User: The target is a bacterial putative exonuclease: MTVITGHAVAIDFETANEARTSACSIGVAWIENGRVTATEEHLIRPRELRFNSFNSAIHGIRAEDVAGAPEFPEVWAALRERVQGRLILAHNAAFDLSVLRHTLTDYGLDWPACDYLCTVVLARRAWPTLTGHRLNHLADFLGIALDHHRAGSDAEACGRIALAATQEMGLRGFGEIEGTGISLGRIAPGGYSPCKGGKGRGKAPPRRPRVVA

The starting nanobody, numbered sequentially like the target, is: QVQLVESGGGLVQPGGSLRLSCVASGFTFPPDEWDVMGWFRQAPGKEREGLSRIEGGSSGGTSYSDSVKGRFTISRDNAKNTVYLQMNSLKPEDTAVYYCARGRSYGSSGFDDVYWGQGTQVTVSS

Structure prediction before any mutation:
């Protein structure tokens, strides 16, 4: 069977509160040649140091944990060149891309130019009969170790889920995803468009036939 | 509008039990798989801490903090739009105002639309 090829980056944000500018950590998992090759986790000091107790109870990060951490521009400077031009993966990507866009805009920074893919959308296509497609549900289903609500672990699981989903669907790489009816999203300095899954269109994703000589 | 109303608090002796109820309105049960409901408490002079949560969807996954695991059980009755917290083997340090909360998950750790109940007092004293 064809192995997934290409480059991608999975991201996961933790947020201090409901504001899309309140990122307090980012996890990053790098995907090269069909596998996760590296994982990073960075604490972020949000510009407004306000933590909702609901969020802190979930991810364990409090204001004191990030009071001495760098703000987003410094964290992003370490990542931006490697992210530029890559396919971005995120689980429920509308959220993570909203956090990215609003935070970059708040600091007056340019958006990267990337396609992106929501791994919830992809997983629903790959495993339509599962009762849930939350990150922890998929990780349990696939046997992926997960330290849930740690941004680095969550980003890695997102990447592994994406790889497993493309294999389940018989795809040779992420480049074949749009042939399944999924629309990749896009972020660029000039604009943003959402990732969309096929709705009510009903059929299992097409599989690419094996070429017979 | 989302509303959460807690009940079932009161005075109980150490080692005793209570069951808290959280009646929800303004959204349907079973909640969407992205809705998370949970129980929190706040003792005097302390920050609010998360105790237990239950995920939406028909199967509803649960989790517990280490401080209450094995003693407290979260459950949901979809027909009554109610989430429960069964509290056993209560200790004086469990004395707090207990809150029900609902948040909508947008990924592994992002939450929006967080709603809190008004709270119910639990006092564990001899």
């Amino acid at each position: 069977m064809t192995v997934i090829t290409g480059h991608a980056v999975a991201i996961d944000f933790e947020t201090a509160n409901e504001a899309r500018t309140s990122a307090c950590s980012i996890g990053v998992a790098w995907i090269e040649n069909g596998r996760v090759t590296a994982t990073e986790e960075h604490l972020i000091r949000p510009r407004e140091l306000r933590f909702n107790s609901f969020n802190s109870a979930i991810h364990g990060i409090r204001a004191e944990d990030v009071a001495g951490a760098p703000e987003f521009p410094e964290v992003w400077a370490a990542l931006r060149e490697r992210v530029q031009g890559r396919l971005i993966l995120a689980h429920n990507a509308a959220f993570d891309l909203s956090v990215l866009r609003h935070t970059l805009t708040d600091y007056g920074l340019d958006w990267p130019a990337c396609d992106y893919l929501c791994t919830v959308v992809l997983a629903r296509r790959a495993w339509p009969t599962l009762t849930g497609h939350r990150l922890n549900h998929l990780a349990d289903f696939l046997g992926i170790a997960l330290d849930h609500h740690r941004a680095g672990s969550d980003a890695e699981a997102c990447g592994r889920i994406a790889l497993a989903a493309t294999q389940e669907m018989g795809l040779r790489g992420f480049g074949e995803i749009e042939g399944t009816g999924i629309s990749l999203g896009r972020i660029a300095p000039g604009g943003y468009s959402p990732c969309k899954g096929g709705k009510g269109r009903g059929k299992a994703p097409p599989r690419r036939p094996r070429v017979v000589a | 509008q989302v509303q959460l109303v807690e009940s079932g608090g009161g005075l109980v002796q150490p080692g005793g039990s209570l069951r808290l109820s959280c009646v929800a309105s303004g959204f349907t049960f079973p909640p969407d798989e992205w809705d998370v409901m949970g129980w929190f408490r706040q003792a005097p002079g302390k920050e609010r801490e998360g105790l237990s949560r239950i995920e939406g969807g028909s199967s509803g996954g649960t989790s517990y903090s280490d401080s209450v695991k094995g003693r407290f059980t979260i459950s949901r009755d979809n027909a009554k739009n109610t989430v429960y917290l069964q509290m056993n083997s209560l200790k004086p340090e469990d004395t707090a105002v207990y809150y029900c909360a609902r948040g909508r998950s947008y990924g592994s750790s992002g939450f929006d639309d967080v709603y809190w109940g008004q709270g119910t007092q639990v006092t564990v004293s001899s």

Every structure and binding outcome here comes from computation rather than experiment.

In what direction, if any, would mutating the binder's Ser109 to Phe move predicted binding?

Reply: Sharply downward. Ser109, in CDR3, only grazes the target's Phe13 and Glu14, and with Phe there the nanobody has no reliably predicted pose. A large ring may not fit where the small serine sits.

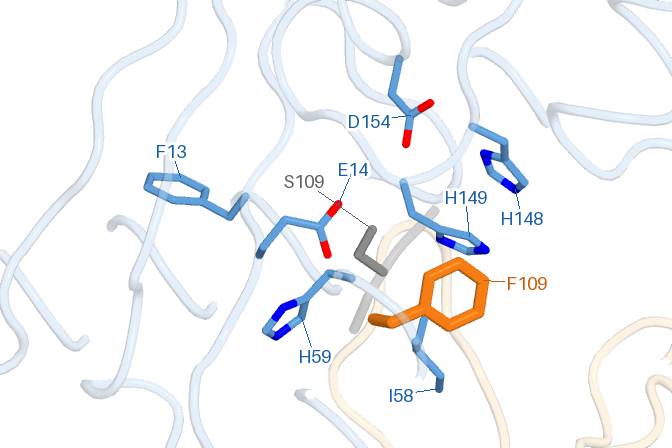
Ser109 to Phe, with the old side chain gray, the new one orange, and target residues including Phe13 and Glu14 blue. Here and below, any dashes link polar atoms that lie close in one sampled model; some don't hold up in repeat predictions, and the text doesn't count them.

User: Say whether Pro31 to Asp, Gly60 to Ser and Tyr106 to Asp together hurt or help.

Reply: They hurt predicted binding badly. Pro31 in CDR1 and Gly60 in CDR2 make no lasting contact, while Tyr106 in CDR3 rests against the target's Phe95. Trading that aromatic contact for a charge could explain why no convincing complex forms, but this step cannot separate the mutations.

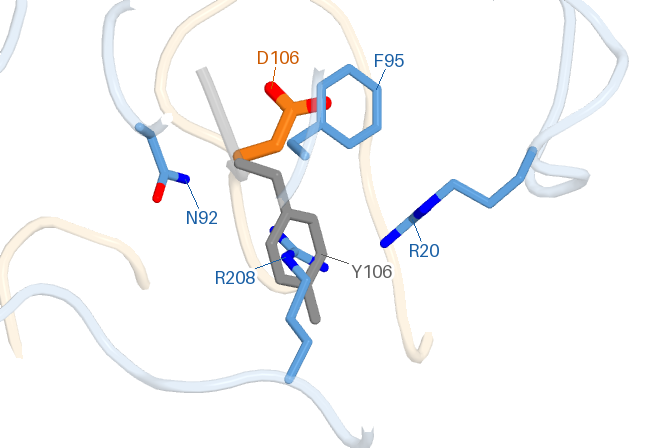
Tyr106 to Asp, shown with the target's Asn92 and Phe95.

User: Do Arg102 to Phe, Phe111 to Leu and Val114 to Leu make the association less stable?

Reply: Yes, the modelled association becomes far less stable. All three CDR3 residues meet the target's Phe54, Arg102 only faintly, and Phe111 also lies against its Ile58. The replacements are all hydrophobic, yet no dependable pose emerges, which suggests that shape matters on this patch.

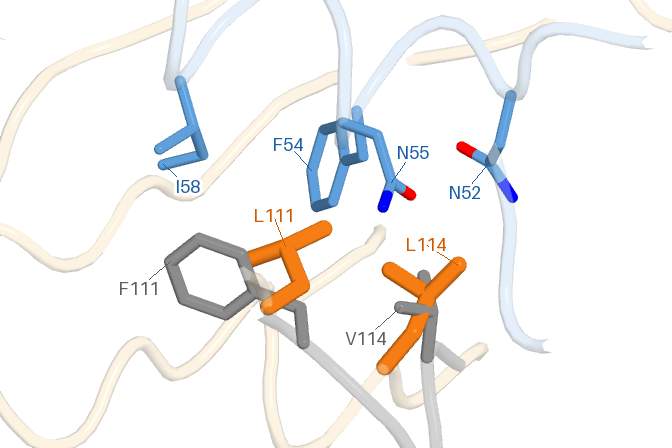
Phe111 to Leu and Val114 to Leu, with the target's Phe54 and Ile58.

User: Rate Gly103 to Lys: helps, hurts, or neutral?

Reply: It hurts greatly in the prediction, leaving the binder's placement uncertain. Gly103 in CDR3 just brushes the target's Phe54. A long, charged side chain is probably hard to house beside that nonpolar ring.

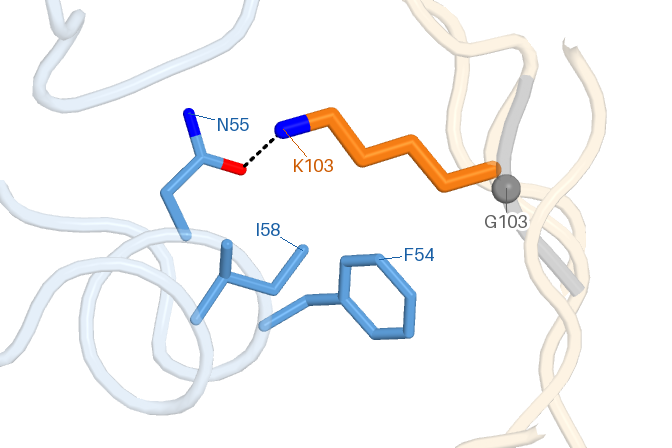
Gly103 to Lys, with the target's Phe54, Asn55 and Ile58.

User: Which way would Glu33 to Gly, Ser109 to Tyr and Asp112 to Thr move binding?

Reply: Predicted binding falls steeply, with no settled pose. Glu33 in CDR1 hydrogen-bonds to the backbone of the target's His133 and Arg134, and Asp112 in CDR3 forms a salt bridge with its Arg20. Both carboxylates disappear while binder position 109 again receives a ring, so any of the three could be responsible.

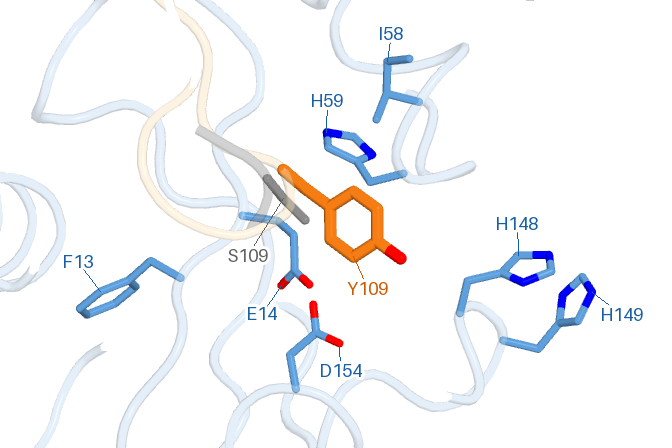
Ser109 to Tyr, with the target's Phe13 and Glu14.

User: Do Glu33 to Asp, Trp34 to Tyr and Asp112 to Tyr hurt or help?

Reply: They are predicted to hurt severely. In the reference, Trp34 in CDR1 lies against the target's Val120 and Arg134. Tyr offers a smaller ring, Asp33 has less reach than Glu, and Tyr112 lacks the charge to pair with the target's Arg20. Without a trustworthy pose, these remain possible causes.

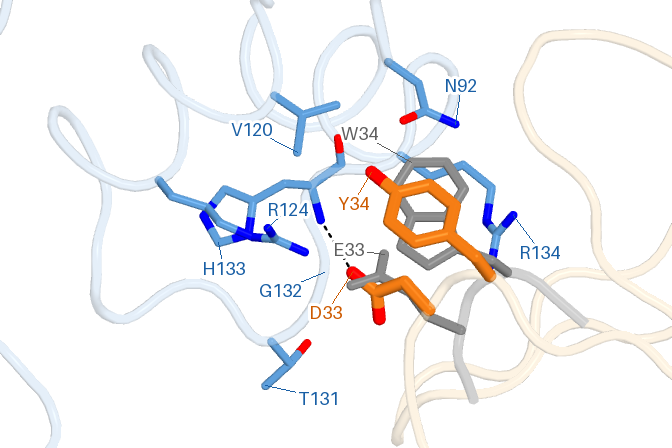
Glu33 to Asp and Trp34 to Tyr, with the target's Val120, His133 and Arg134.

User: Is the association less stable with Trp34 to Tyr, Ser59 to Gly and Asp112 to Tyr?

Reply: Yes, it is computed to be much less stable. Ser59 in CDR2 has no regular partner to lose. Keeping the binder's Glu33 does not restore a clear pose, so suspicion falls on the smaller ring at 34, the missing charge at 112, or both.

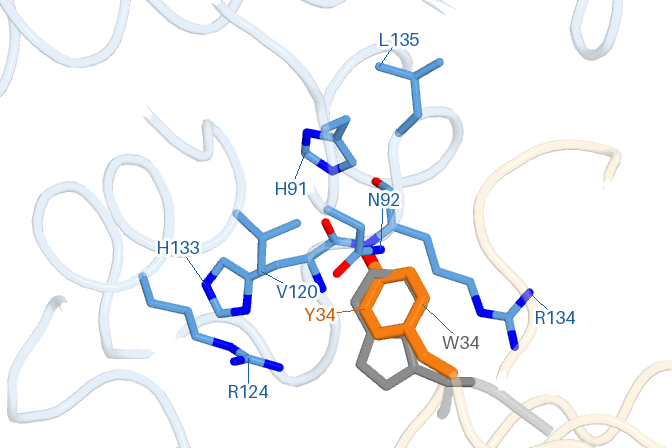
Trp34 to Tyr, with the target's Asn92, Val120 and Arg134.

User: How does Ser109 to Gly rate: helps, hurts, or neutral?

Reply: It helps predicted binding, and this design becomes the reference. Gly109 keeps the light contact with the target's Phe13 and Glu14 and now also skims its Thr15 and His59. No strong interaction appears, so the benefit may come from extra room or from glycine's backbone freedom.

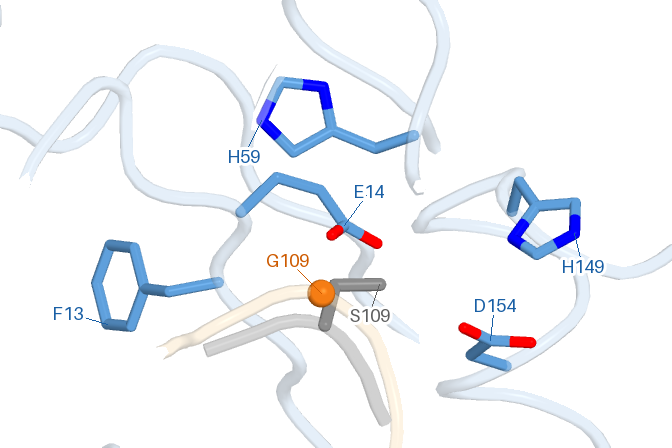
Ser109 to Gly, with the target's Phe13, Glu14 and His59.

User: In what direction would Glu33 to Asn move binding?

Reply: Far downward, by prediction. Glu33 sits against the target's Gly132 and Arg134 and hydrogen-bonds to the backbone of its His133 and Arg134. Asn is shorter and neutral, and gives no reliable pose, suggesting that this target loop calls for glutamate's reach, charge or both.

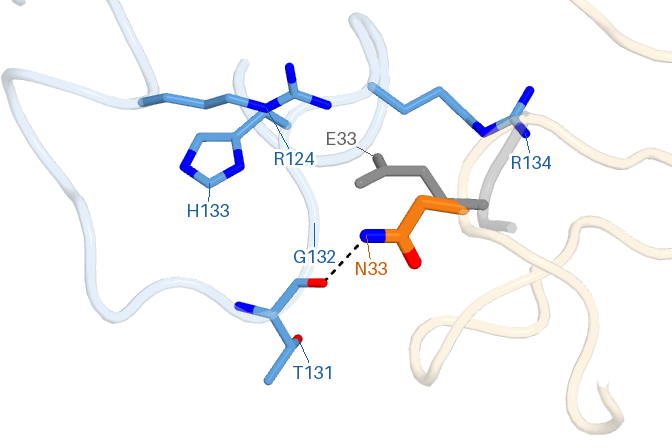
Glu33 to Asn, with the target's Gly132, His133 and Arg134.

User: Say whether Ser58 to His, Ala101 to Ser and Gly109 to Arg hurt or help.

Reply: They hurt modelled binding heavily, and the pose is unresolved. Ser58 in CDR2 only grazes the target's Thr131, while Ala101 in CDR3 presses on its Phe54. A bulky Arg109 goes against that position's apparent preference for smallness, though a polar Ser101 or larger His58 could also contribute.

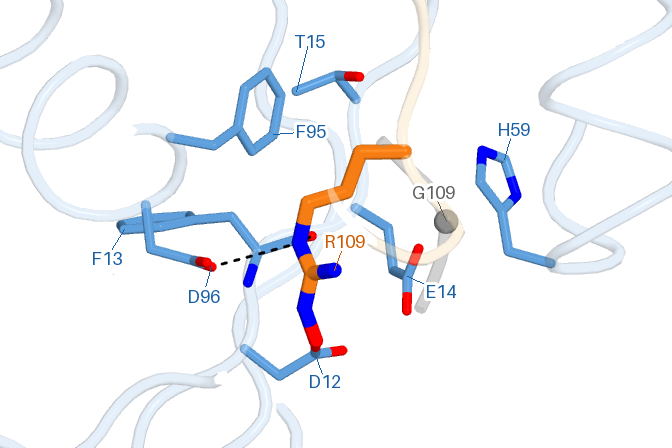
Gly109 to Arg, with the target's Phe13, Glu14, Thr15 and His59.

User: Do Trp34 to His, Ala101 to Ile and Gly110 to Trp destabilize the association?

Reply: Yes, predicted stability drops a long way, with no credible complex. His has less surface than Trp to offer the target's Val120 and Arg134. The other mutations add bulk, at 101 against the target's Phe54 and at 110 near its Phe13, Thr15 and Phe95. Lost packing and crowding are both plausible.

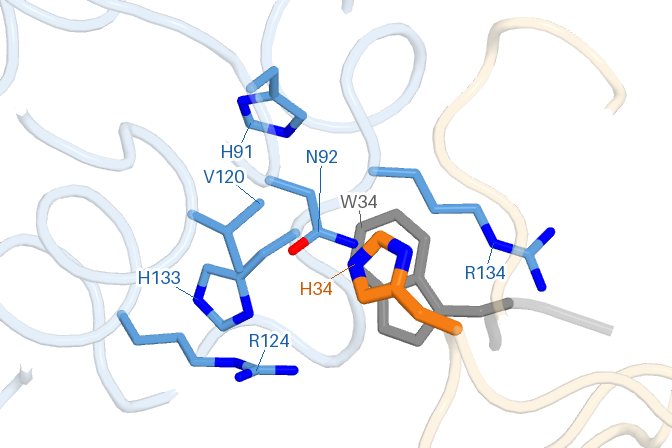
Trp34 to His, with the target's Val120 and Arg134.

User: Rate Asp112 to Tyr alone: helps, hurts, or neutral?

Reply: It hurts predicted binding. The salt bridge to the target's Arg20 gives way to a hydrogen bond with its Thr15 and packing against Thr15, Glu18 and Phe95. The pose shifts too. Binder Gly50 and Gly56 gain backbone hydrogen bonds, but Glu33 and Glu55 lose hydrogen bonds to the target's Arg134 and Asn136, respectively. The new contacts apparently do not repay the losses.

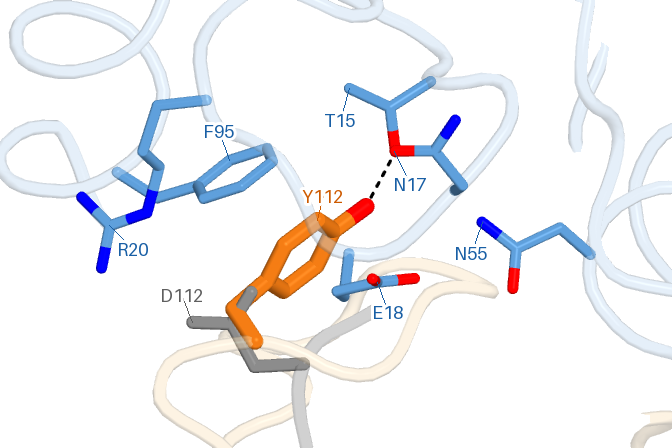
Asp112 to Tyr, with the target's Thr15, Glu18, Arg20 and Phe95.

User: Which way would Gly61 to Ser, Gly107 to Ser and Phe111 to Tyr move binding?

Reply: Upward in the prediction, and all three enter the reference. Ser61 in CDR2 newly brushes the target's Asn136. In CDR3, Gly107 grazes the target's Leu135, whereas Ser107 lightly meets a patch including Asp12, His91 and Asn92. Tyr111 keeps a ring against the target's Phe54 and Ile58, though not Asn55. Elsewhere, binder Glu47 gains a salt bridge to target Arg62, and binder Ser58 a hydrogen bond to target Thr131. No single mutation can take the credit.

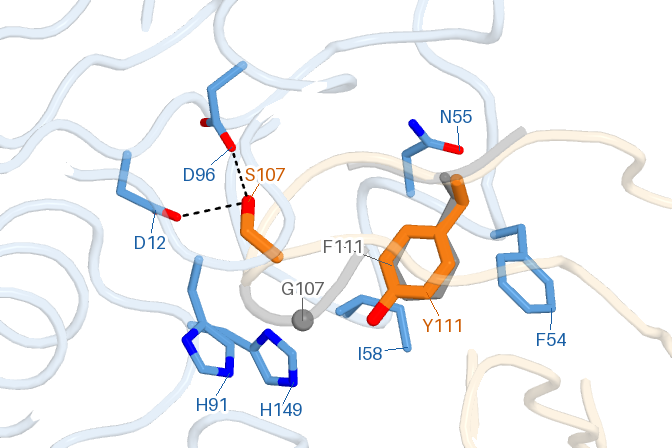
Phe111 to Tyr and Gly107 to Ser, with the target's Asp12, Phe54, Ile58 and His91.

User: Do Asp35 to Ala, Val36 to Ile and Ser108 to Gly hurt or help?

Reply: They help computed binding and are carried into the reference. In CDR1, position 35 has no steady contact either way, while the longer Ile36 reaches the target's Ile58 as well as Phe54. Gly108 in CDR3 gives up serine's hydrogen bonds to the target's Asp12, His149 and Asp154, and bonds to Asp12 through its backbone. Binder Tyr106 gains packing against target Asn92, though binder Glu47 loses its salt bridge. Fuller hydrophobic coverage or an easier loop fit could explain the gain.

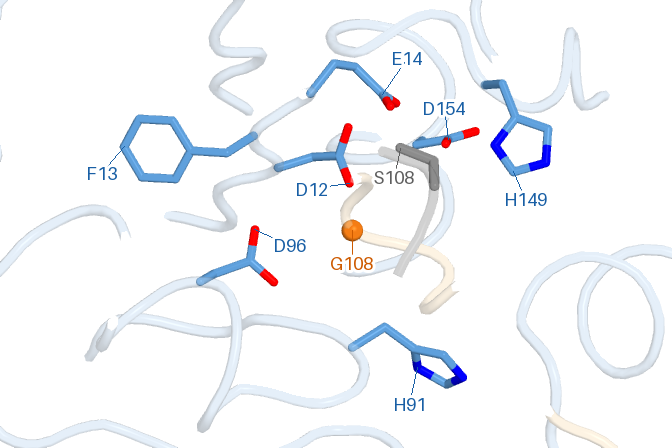
Ser108 to Gly, with the target's Asp12, His149 and Asp154.

User: Does Ser107 to Tyr make the association less stable?

Reply: Yes, far less stable in the model. In the current reference, Ser107 nestles against the target's His91 and Leu135; Tyr keeps Leu135 but exchanges His91 for Asp154. Binder Glu33 also loses a salt bridge to target Arg124, and binder Glu55 its packing against target Arg134. The large ring seems to disturb the fit beyond its own site.

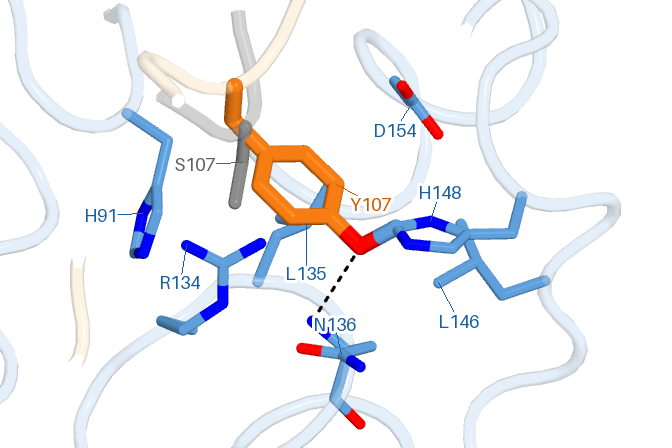
Ser107 to Tyr, with the target's His91, Leu135 and Asp154.

User: Rate Arg53 to Phe, Gly103 to Trp and Gly108 to Val: helps, hurts, or neutral?

Reply: The set hurts predicted binding greatly. Phe53 in CDR2 still meets the target's Ile58 but loses arginine's hydrogen bond to the Ala57 backbone. Trp103 adds packing against the target's Phe54 and Ile58, and Val108 replaces the backbone bond to its Asp12 with packing. Meanwhile, binder Glu33 and Trp34 lose contacts. The added bulk appears to cost more than it brings.

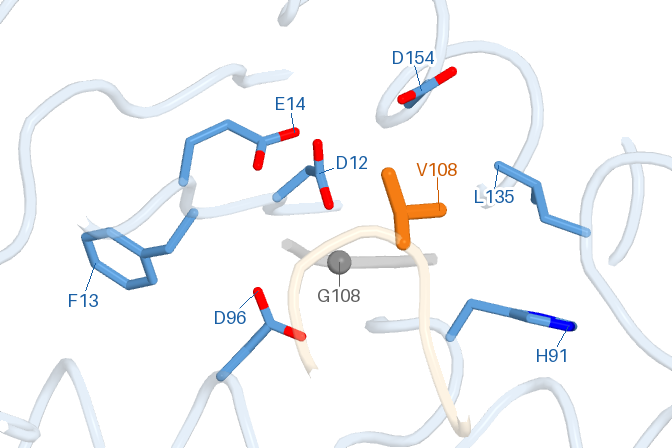
Gly108 to Val, with the target's Asp12, Leu135 and Asp154.

User: In what direction would Trp34 to Tyr, Gly108 to Ser and Gly109 to Ser move binding?

Reply: Steeply downward, as predicted, with no dependable pose. Trp34 now covers the target's Asn92, Val120 and Arg134, which a smaller ring may do less well. Restoring both serines could also crowd CDR3 near the target's Asp12, Phe13 and Glu14. The effects cannot be separated.

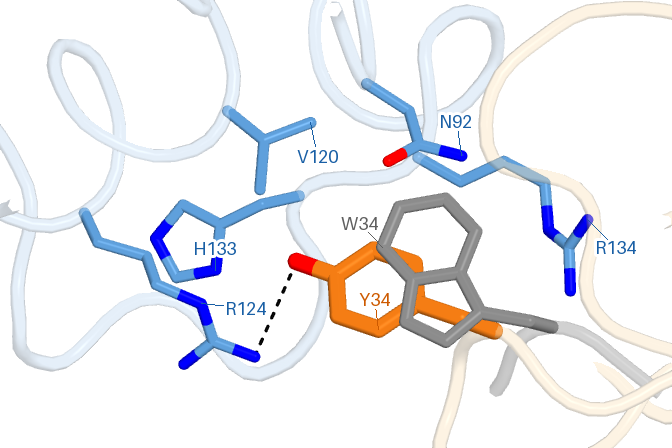
Trp34 to Tyr, with the target's Asn92, Val120 and Arg134.

User: Which design is best overall, and what does this target want?

Reply: The best is the current reference: QVQLVESGGGLVQPGGSLRLSCVASGFTFPPDEWAIMGWFRQAPGKEREGLSRIEGGSSGSTSYSDSVKGRFTISRDNAKNTVYLQMNSLKPEDTAVYYCARGRSYSGGGYDDVYWGQGTQVTVSS

It carries Asp35 to Ala, Val36 to Ile, Gly61 to Ser, Gly107 to Ser, Ser108 to Gly, Ser109 to Gly and Phe111 to Tyr. It is predicted to bind far better than the start, with moderate confidence in the interface.

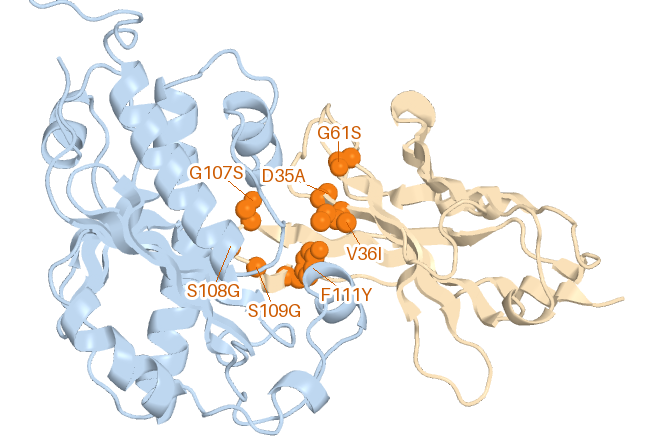
The final complex, with the target pale blue, the binder pale orange and side chains that differ from the start as orange spheres.

The predictions favor hydrophobic and aromatic side chains around the target's Phe54 and Ile58, supplied by binder Ile36, Phe40, Ala101, Tyr111, Val114 and Trp116. They also favor keeping the binder's rings at Trp34, against target Val120 and Arg134, and Tyr106, against target Phe95. Acidic binder residues provide the polar anchors: Glu33 for the target's Arg124 and the backbone of His133 and Arg134, Glu55 for its Arg134 and Asn136, and Asp112 for its Arg20.

Binder positions 107 to 109 fare best small, as Ser, Gly and Gly. The single mutations argue against rings at 107 or 109, lysine at 103, and giving up the acids at 33 or 112.